# Substitutions in a minibinder against an actinomycete polyketide cyclase/dehydrase

The target was a polyketide cyclase/dehydrase from Actinomycetes.

Target sequence: MAYEISDSVTVHAAPSKVFDLVSDVTRTGEWSAQCYRAEWDSDDRGEGATFTGHNRRGEREWSTVSEVVSARPGQEFSWRVTSSGTRWGFRMEPVNRREDATVLTEFTAFTEEGEAYFQQKFGDDAPAQEADRRDAATYGITETLQSIKEILEG

Starting minibinder: MEELSEEERRRREEEIRERKEELEREGRKYLREWLKYARKQAENPSEENKRKMRELAERMIAIANQLKELDPRESEYADDFSNEAIISLKRN

This is the structural model for those sequences.
Amino acid sequence: MAYEISDSVTVHAAPSKVFDLVSDVTRTGEWSAQCYRAEWDSDDRGEGATFTGHNRRGEREWSTVSEVVSARPGQEFSWRVTSSGTRWGFRMEPVNRREDATVLTEFTAFTEEGEAYFQQKFGDDAPAQEADRRDAATYGITETLQSIKEILEG
Amino acid sequence: MEELSEEERRRREEEIRERKEELEREGRKYLREWLKYARKQAENPSEENKRKMRELAERMIAIANQLKELDPRESEYADDFSNEAIISLKRN
């Protein structure tokens, strides 16, 4: 089943400062509930650049390659996981006309491409695997946003 | 005696790990190039871009297959190198 999940937090930092943090994938381990280490695959940055994430949840460890699909300073940093097409990202909106505060949103979108991939990979277990990912994303987004808020406001 | 057996096991595991890392580096390189050509093809289709994408796709699929032989349980990472290429080849 396709889904979109998001959550938001207000951060007392300018949208450009929030962007500079969340677009540095090498710092992902400081806030991500699952990704403990990430690195850029080359010197490329911005849209079209790829990075590798290394993840852990409980006893499960896995790696992913992602392509940056949007890198708009102070507005959006988002990527897609190249195996499933699942999109993840951050959006930033200034609070009113202030440059000193941001509504930071983290979102994920799991689409028909991902459903096809999970069906091919997991067969009859695909619904359970999808539900597990959706539940993990729901809890992980909220924790990630709080961690980013603490880093930027600390 | 058991230390020698443990040492031999560690060496085999290291060799497999090193080979995986080499394949993964190659796979990431080919994937990045394939993605660049895919964007160029989407903006301005050409037979040269299609030929480059096919060449890279074949290499990425070979990398993914080798990774799955080395560690069948970690197939998700291998799929990152090949899934888009396989889909693209089926459409064309």

All structures here were modeled, and every binding outcome is a prediction from those models, not a measurement.

## 1. R39->L and N83->Q

The starting design served as the first template, the best design so far. Its R39, in helix 1, formed a salt bridge with target E67, while its loop residue N83 lay against target S83 and hydrogen-bonded to that backbone.

Replacing both was predicted to weaken binding sharply, and the model could not place the binder reliably. Leucine cannot pair with a charge, and glutamine may overreach a short hydrogen bond, so either could have contributed.

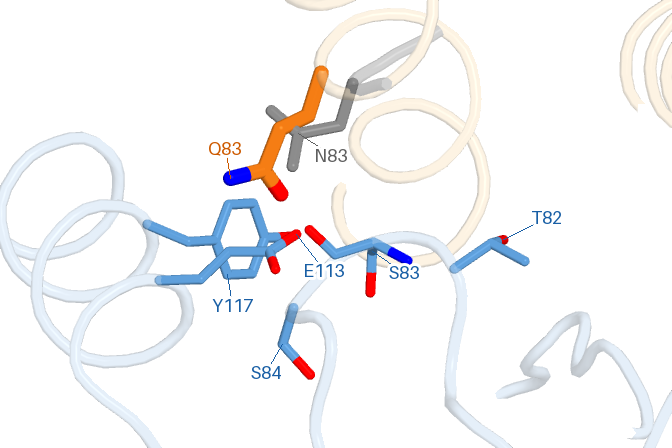
N83->Q near target T82, S83 and E113, with the designs superimposed, the old side chain gray, the new one orange and target residues blue. Only one of the repeated predictions is pictured each time, with dashes for its possible hydrogen bonds; the text goes by what most predictions agree on, which may be fewer bonds.

## 2. R28->Y, L35->A and D80->P

In binder helix 1, R28 paired with target D41 and L35 rested against target E67. D80, in helix 3, touched target T64 and hydrogen-bonded to V65, T82 and S83.

Predicted affinity decreased steeply, and no dependable binding mode emerged. Proline lacks a polar side chain and tends to disrupt helices, making it a plausible culprit, though a positive charge and some packing surface disappeared too.

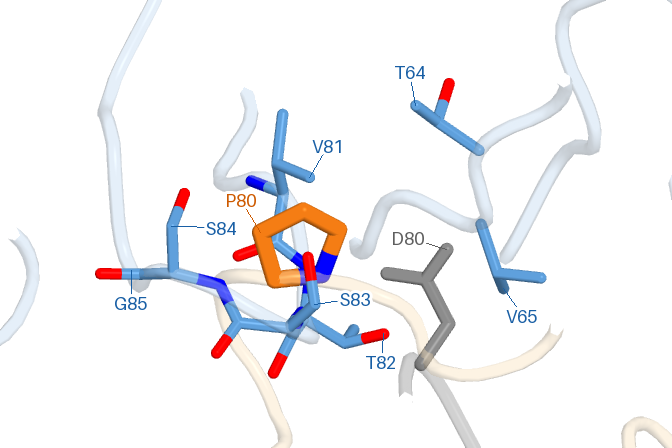
D80->P beside target V65, T82 and S83, with the designs superimposed.

## 3. Y77->F and E84->F

Binder Y77, in helix 3, lay across the target's strand residues T52, S63 and V65. Binder E84, in helix 4, formed a salt bridge with target R80 but sat near the like-charged E113.

This pair was computed to be highly unfavorable, leaving the binder's position uncertain. Both substitutions removed polar groups, perhaps a poor match for a surface rich in hydroxyls and charges.

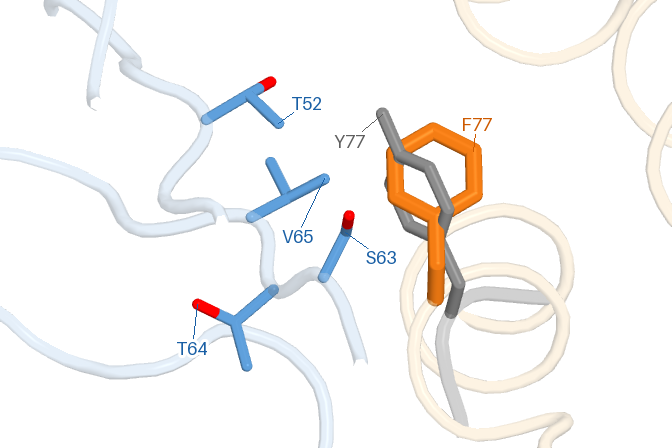
Y77->F with target T52, S63 and V65.

## 4. D79->G and N83->A

Binder D79, in helix 3, hydrogen-bonded to Y117 and paired with K121 on a target helix. Binder N83 held the backbone of target S83.

The design ranked far worse and had no trustworthy docked structure. Neither small replacement can make those side-chain bonds, and glycine may also have loosened the helix.

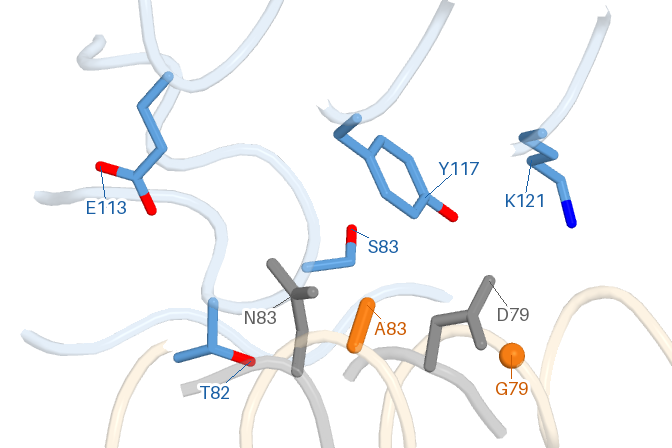
D79->G and N83->A near target S83, Y117 and K121, with the designs superimposed.

## 5. L31->S, K36->N and D80->W

On binder helix 1, L31 nestled against target V65 and T82, and K36 paired with target D44. Binder D80 hydrogen-bonded to V65, T82 and S83 of the target.

The substitutions were predicted to weaken binding greatly, with no settled pose. Tryptophan probably crowded a site suited to a small polar group, while the other replacements gave up hydrophobic surface and a charge. The starting design remained the template.

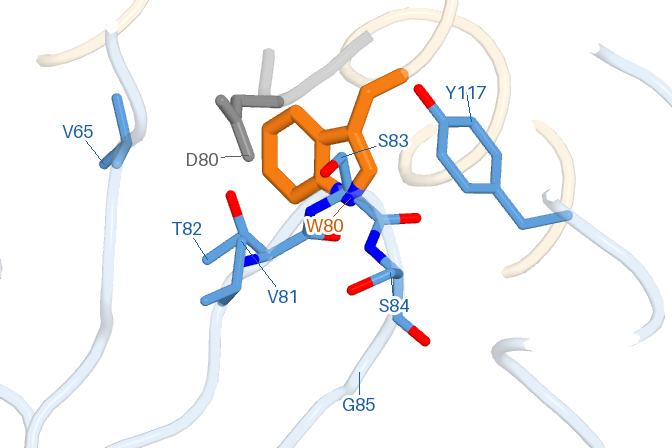
D80->W beside target V65, T82 and S83, with the designs superimposed.

## 6. R28->K and L35->I

Both substitutions were conservative changes in binder helix 1, where R28 formed a salt bridge with target D41 and L35 touched target E67.

Predicted affinity increased, and this design became the template. K28 kept the salt bridge and added packing and a hydrogen bond with target T52. I35 touched target G48 as well as E67. Each apparently refined the fit while preserving its chemistry, although their shares of the gain cannot be separated.

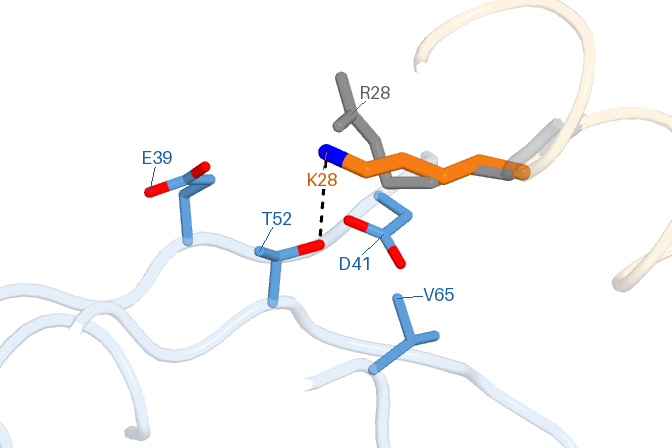
R28->K with target D41, T52 and V65.

## 7. R32->P, R39->Q and D80->E

Binder R32 hydrogen-bonded to the backbone of target D41 and lay along S42 and T50. In this template, binder R39 touched target E47, while D80 still bonded to target V65, T82 and S83.

The combination was computed to be strongly unfavorable, and the pose became unreliable. A proline within helix 1 could account for that, as could losing the arginines or lengthening the side chain at position 80.

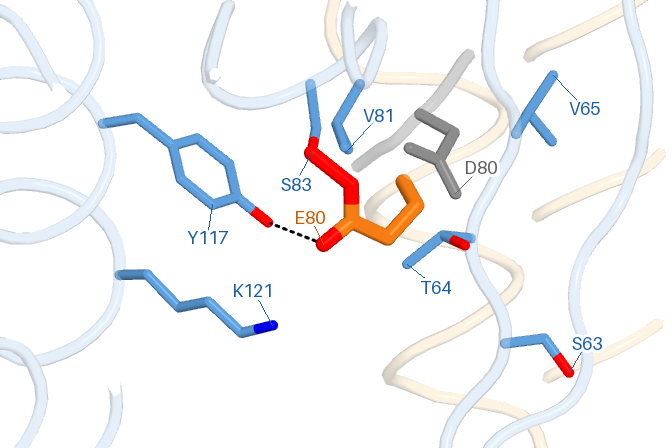
D80->E near target T64, V65 and S83.

## 8. K28->Y, R32->Q and Y77->S

Binder K28 engaged target D41 and T52, R32 held the D41 backbone, and Y77 covered target S63 and V65.

This design ranked much worse and docked differently. Its Y28 met target K121, Q32 hydrogen-bonded to the backbone of target Q120, and S77 had no lasting contact. Removing the positive charges beside the acidic D41 may have released helix 1 from its site.

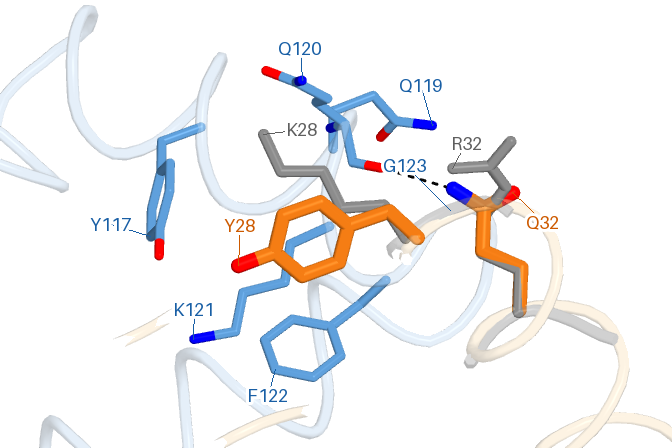
K28->Y and R32->Q near target Q120 and K121, with the designs superimposed.

## 9. R39->E, Y77->W and E84->N

Binder R39 touched target E47, and Y77 sat over target S63 and V65. Binder E84 paired with target R80 and also touched T82.

Predicted affinity fell drastically, and the model found no convincing placement. Glutamate at position 39 would face the target's acidic E47 and E67, so repulsion is one possible cause. The larger ring and the lost salt bridge are others.

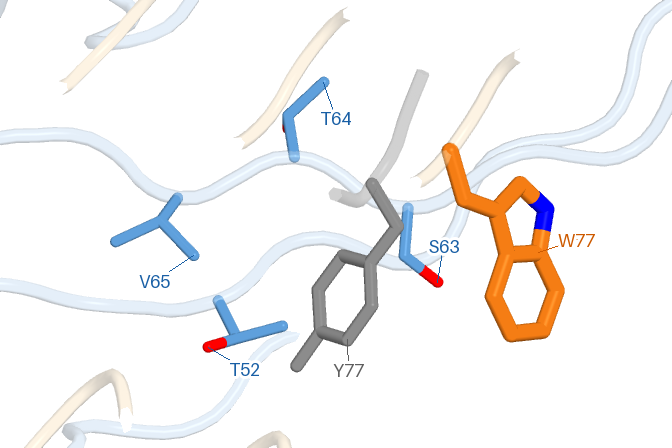
Y77->W near target T52, S63 and V65, with the designs superimposed.

## 10. E74->D and D80->N

Binder E74 occupied a loop with no persistent target contact. Binder D80 lay against target T64 and hydrogen-bonded to V65, T82 and S83.

The pair was predicted to strengthen binding and was carried forward. N80 traded the bonds to target S83 for one to the S63 backbone, keeping the V65 bond and its own backbone's bond to T82. Unlike aspartate, asparagine can donate as well as accept side-chain hydrogen bonds, which may suit an exposed strand backbone.

Binder D74 stayed off the target, but an indirect effect cannot be excluded. Elsewhere, binder S75 lost its bond to target K121, and K28 lost its packing against target T52.

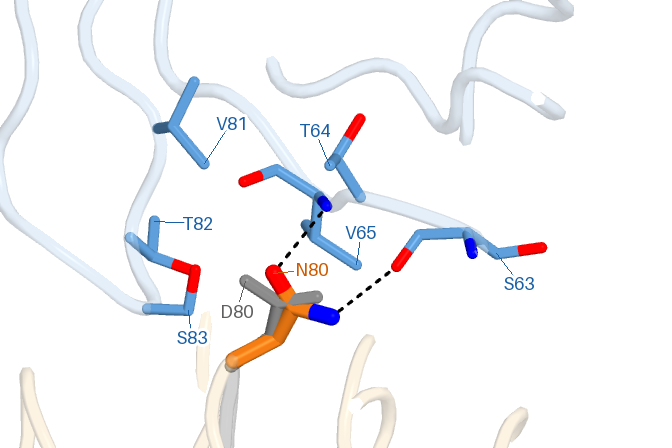
D80->N with target S63, T64, V65 and T82.

## 11. N80->D and I87->L

Binder N80 bonded to the backbone of target S63 and V65, and binder I87, in helix 4, leaned on target E113.

The result ranked far below the template. D80 recovered its earlier bonds to target S83 but lacked the one to S63, L87 only grazed E113, and binder Y77 regained contact with target T52. This fits a preference for asparagine, though the leucine may share responsibility, and the contacts hardly explain so large a drop.

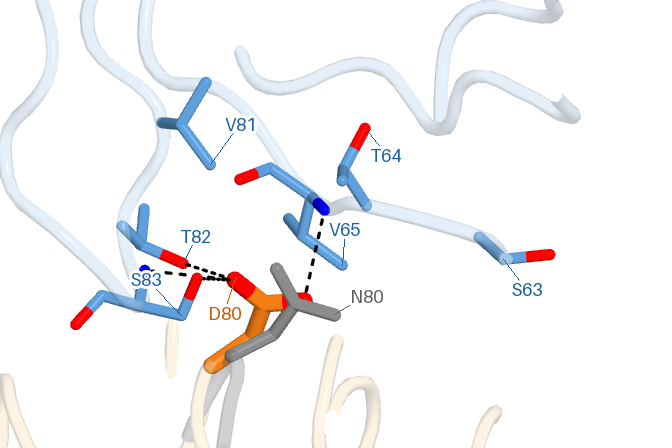
N80->D with target S63, V65, T82 and S83.

## 12. N80->F and E84->N

Binder N80 was hydrogen-bonded along the target's S63 to V65 strand. Binder E84 paired with target R80, close to the like-charged E67.

These substitutions were computed to be very unfavorable, with no reliable pose. A phenyl ring cannot replace the amide's bonds and may not have fitted, and the salt bridge was given up as well.

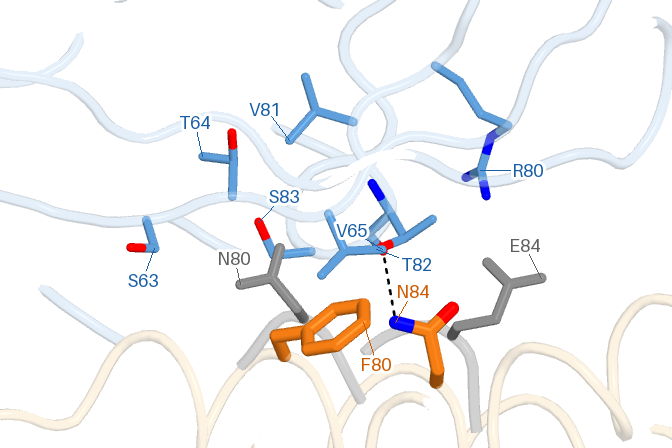
N80->F and E84->N near target S63, V65 and R80.

## 13. K28->Y, R32->S and E76->Y

Binder K28 and R32 both held target D41. Binder E76, in helix 3, formed salt bridges with target R60 and K121 and rested on W62.

Binding was predicted to weaken severely, and the docking was uncertain. Charges complementary to the target were removed from both helices, probably leaving too little to orient the binder.

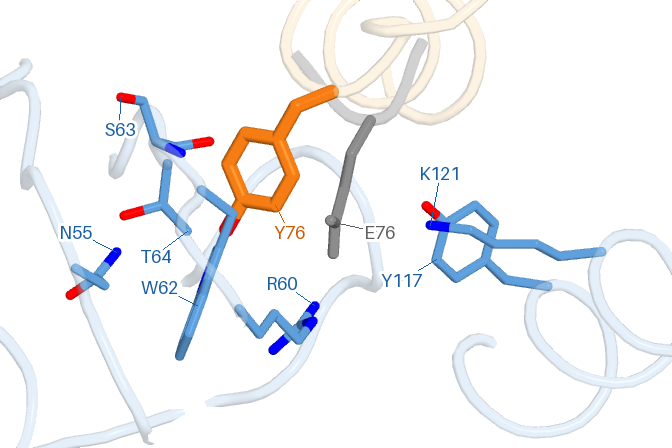
E76->Y near target R60, W62 and K121, with the designs superimposed.

## 14. K28->Y, R32->Q and E84->Q

Here binder K28 and R32, the partners of target D41, were exchanged along with E84, the partner of target R80.

Predicted affinity decreased sharply, and the binder moved to another pose. Y28 contacted target R134 and T138, Q84 met target Y139, and Q32 found no stable partner. Design 8 also moved with the same helix 1 substitutions, suggesting that the native pair of positive charges helped set the pose.

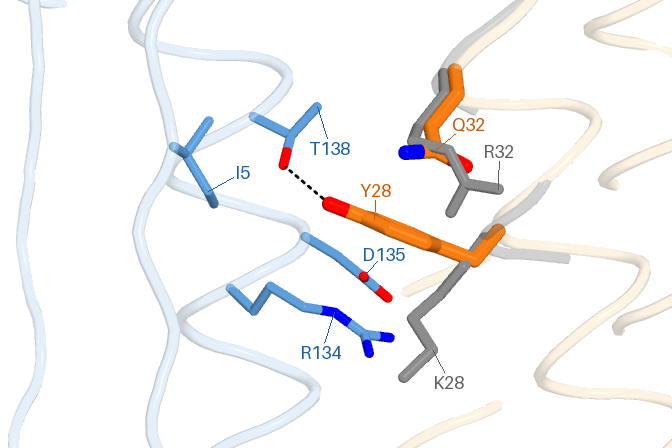
K28->Y and R32->Q near target R134 and T138, with the designs superimposed.

## 15. L31->S, R32->S and I35->S

Along binder helix 1, L31 touched target V65, R32 engaged target D41 and S42, and I35 met target G48 and E67.

The serine version ranked far worse and could not be docked with confidence. Such short polar side chains likely stripped away much of the helix's contact surface.

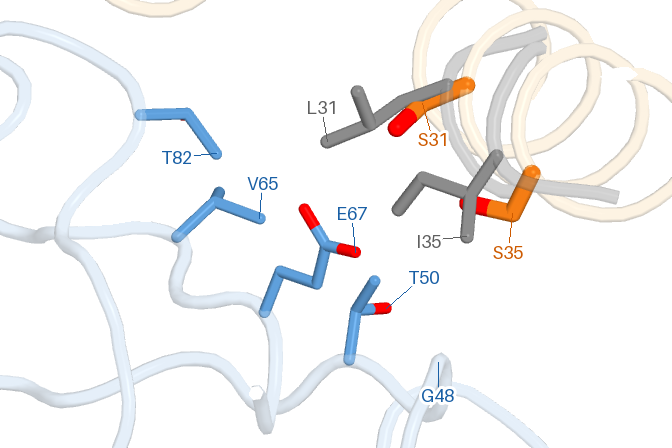
L31->S and I35->S near target G48, V65 and E67, with the designs superimposed.

## 16. Q41->H, Y77->S and E84->P

Binder Q41, in helix 1, made no regular target contact. Binder Y77 covered target S63 and V65, and E84 paired with target R80 while lying near E67.

Together these were computed to be favorable, giving a new template. S77 hydrogen-bonded to both the side chain and backbone of target S63. P84 just brushed target S83 and Q120, and H41 stayed clear of the target. Binder K28 regained its packing against target T52, S75 regained target K121, and E76 switched from K121 to target R133.

Serine may have let helix 3 settle onto the strand, while losing glutamate may have eased repulsion. Neither was isolated, and Y77->S had also appeared in the poorly ranked design 8, so context evidently mattered.

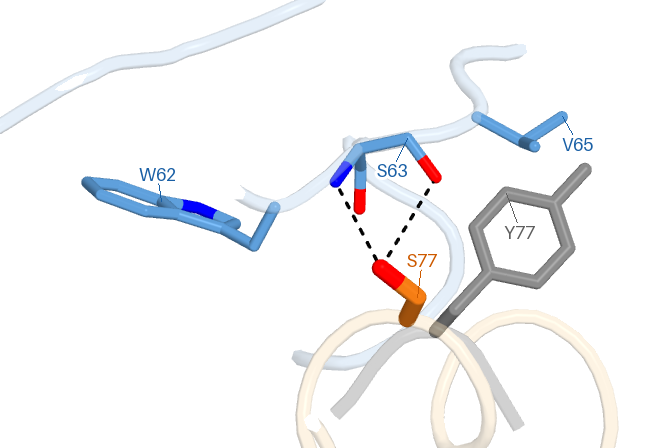
Y77->S with target W62, S63 and V65.

## 17. R39->K, R73->D and N80->L

Binder R39 now formed a salt bridge with target E47, while R73 sat in a loop without a steady target partner. Binder N80 bonded to the backbone of target S63 and V65.

The changes were predicted to weaken binding substantially. K39 paired with target E67 instead, D73 made no lasting contact, and L80 touched target S63 and T64 without hydrogen bonding. Binder I35, S75 and E76 lost their contacts with target G48, K121 and R133, respectively. Leucine is close to asparagine in size, hinting that position 80 needed polarity too.

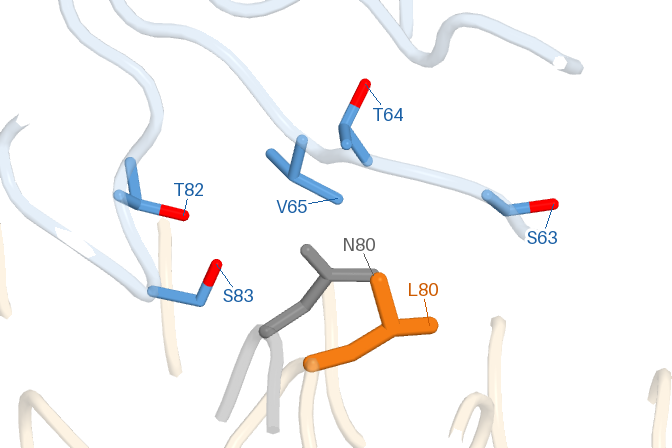
N80->L with target S63, T64 and V65.

## 18. N49->Y and S75->T

Binder N49, in helix 2, had no consistent target contact, and S75, in helix 3, hydrogen-bonded to target K121.

Predicted affinity was essentially unchanged, so the template stayed. T75 kept the bond, presumably because it also carries a hydroxyl. Y49 remained off the target, and binder R39 picked up contact with target G48.

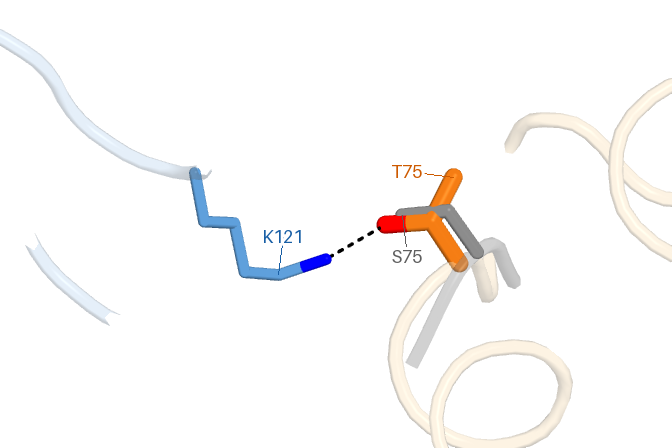
S75->T with target K121.

## What this target wants from a binder

Design 16 was the best overall, ranking far better than the start with a confidently modeled interface. It carried R28->K, L35->I, Q41->H, E74->D, Y77->S, D80->N and E84->P.

Final sequence: MEELSEEERRRREEEIRERKEELEREGKKYLREWIKYARKHAENPSEENKRKMRELAERMIAIANQLKELDPRDSESADNFSNPAIISLKRN

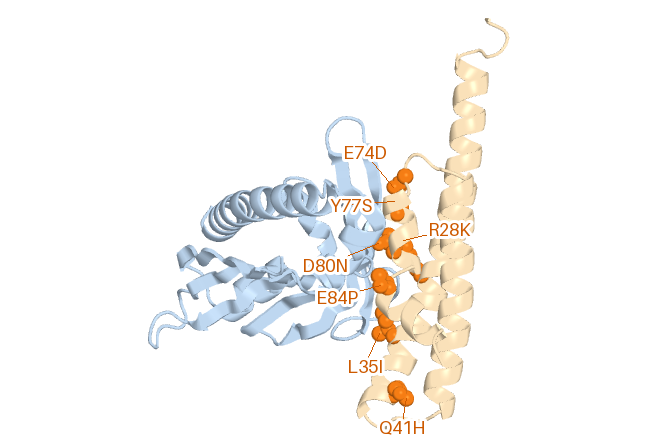
The final complex, with the target pale blue, the binder pale orange and side chains that differ from the start as orange spheres.

On binder helix 1, the predictions favor positive charges facing the target's acidic loop residues: K28 and R32 at D41, and R39 at E47. Alongside these, the aliphatic L31 and I35 cover target V65, T82, G48 and E67.

On helix 3, they favor compact polar residues against the target strand, with S77 bonding to S63 and N80 to the S63 and V65 backbone. Acidic E76 and D79 meet target R133 and K121, with D79 also bonding to Y117. Either serine or threonine suits position 75. Just past the helix, binder N83 ties into target T82, S83 and E113. The salt bridge from binder position 84 appeared dispensable.

The predictions argue against removing helix 1's positive charges, shrinking its hydrophobic residues, putting proline at position 32 or 80, or making position 80 bulky or nonpolar. Since substitutions always came in groups, these preferences are inferences from combinations.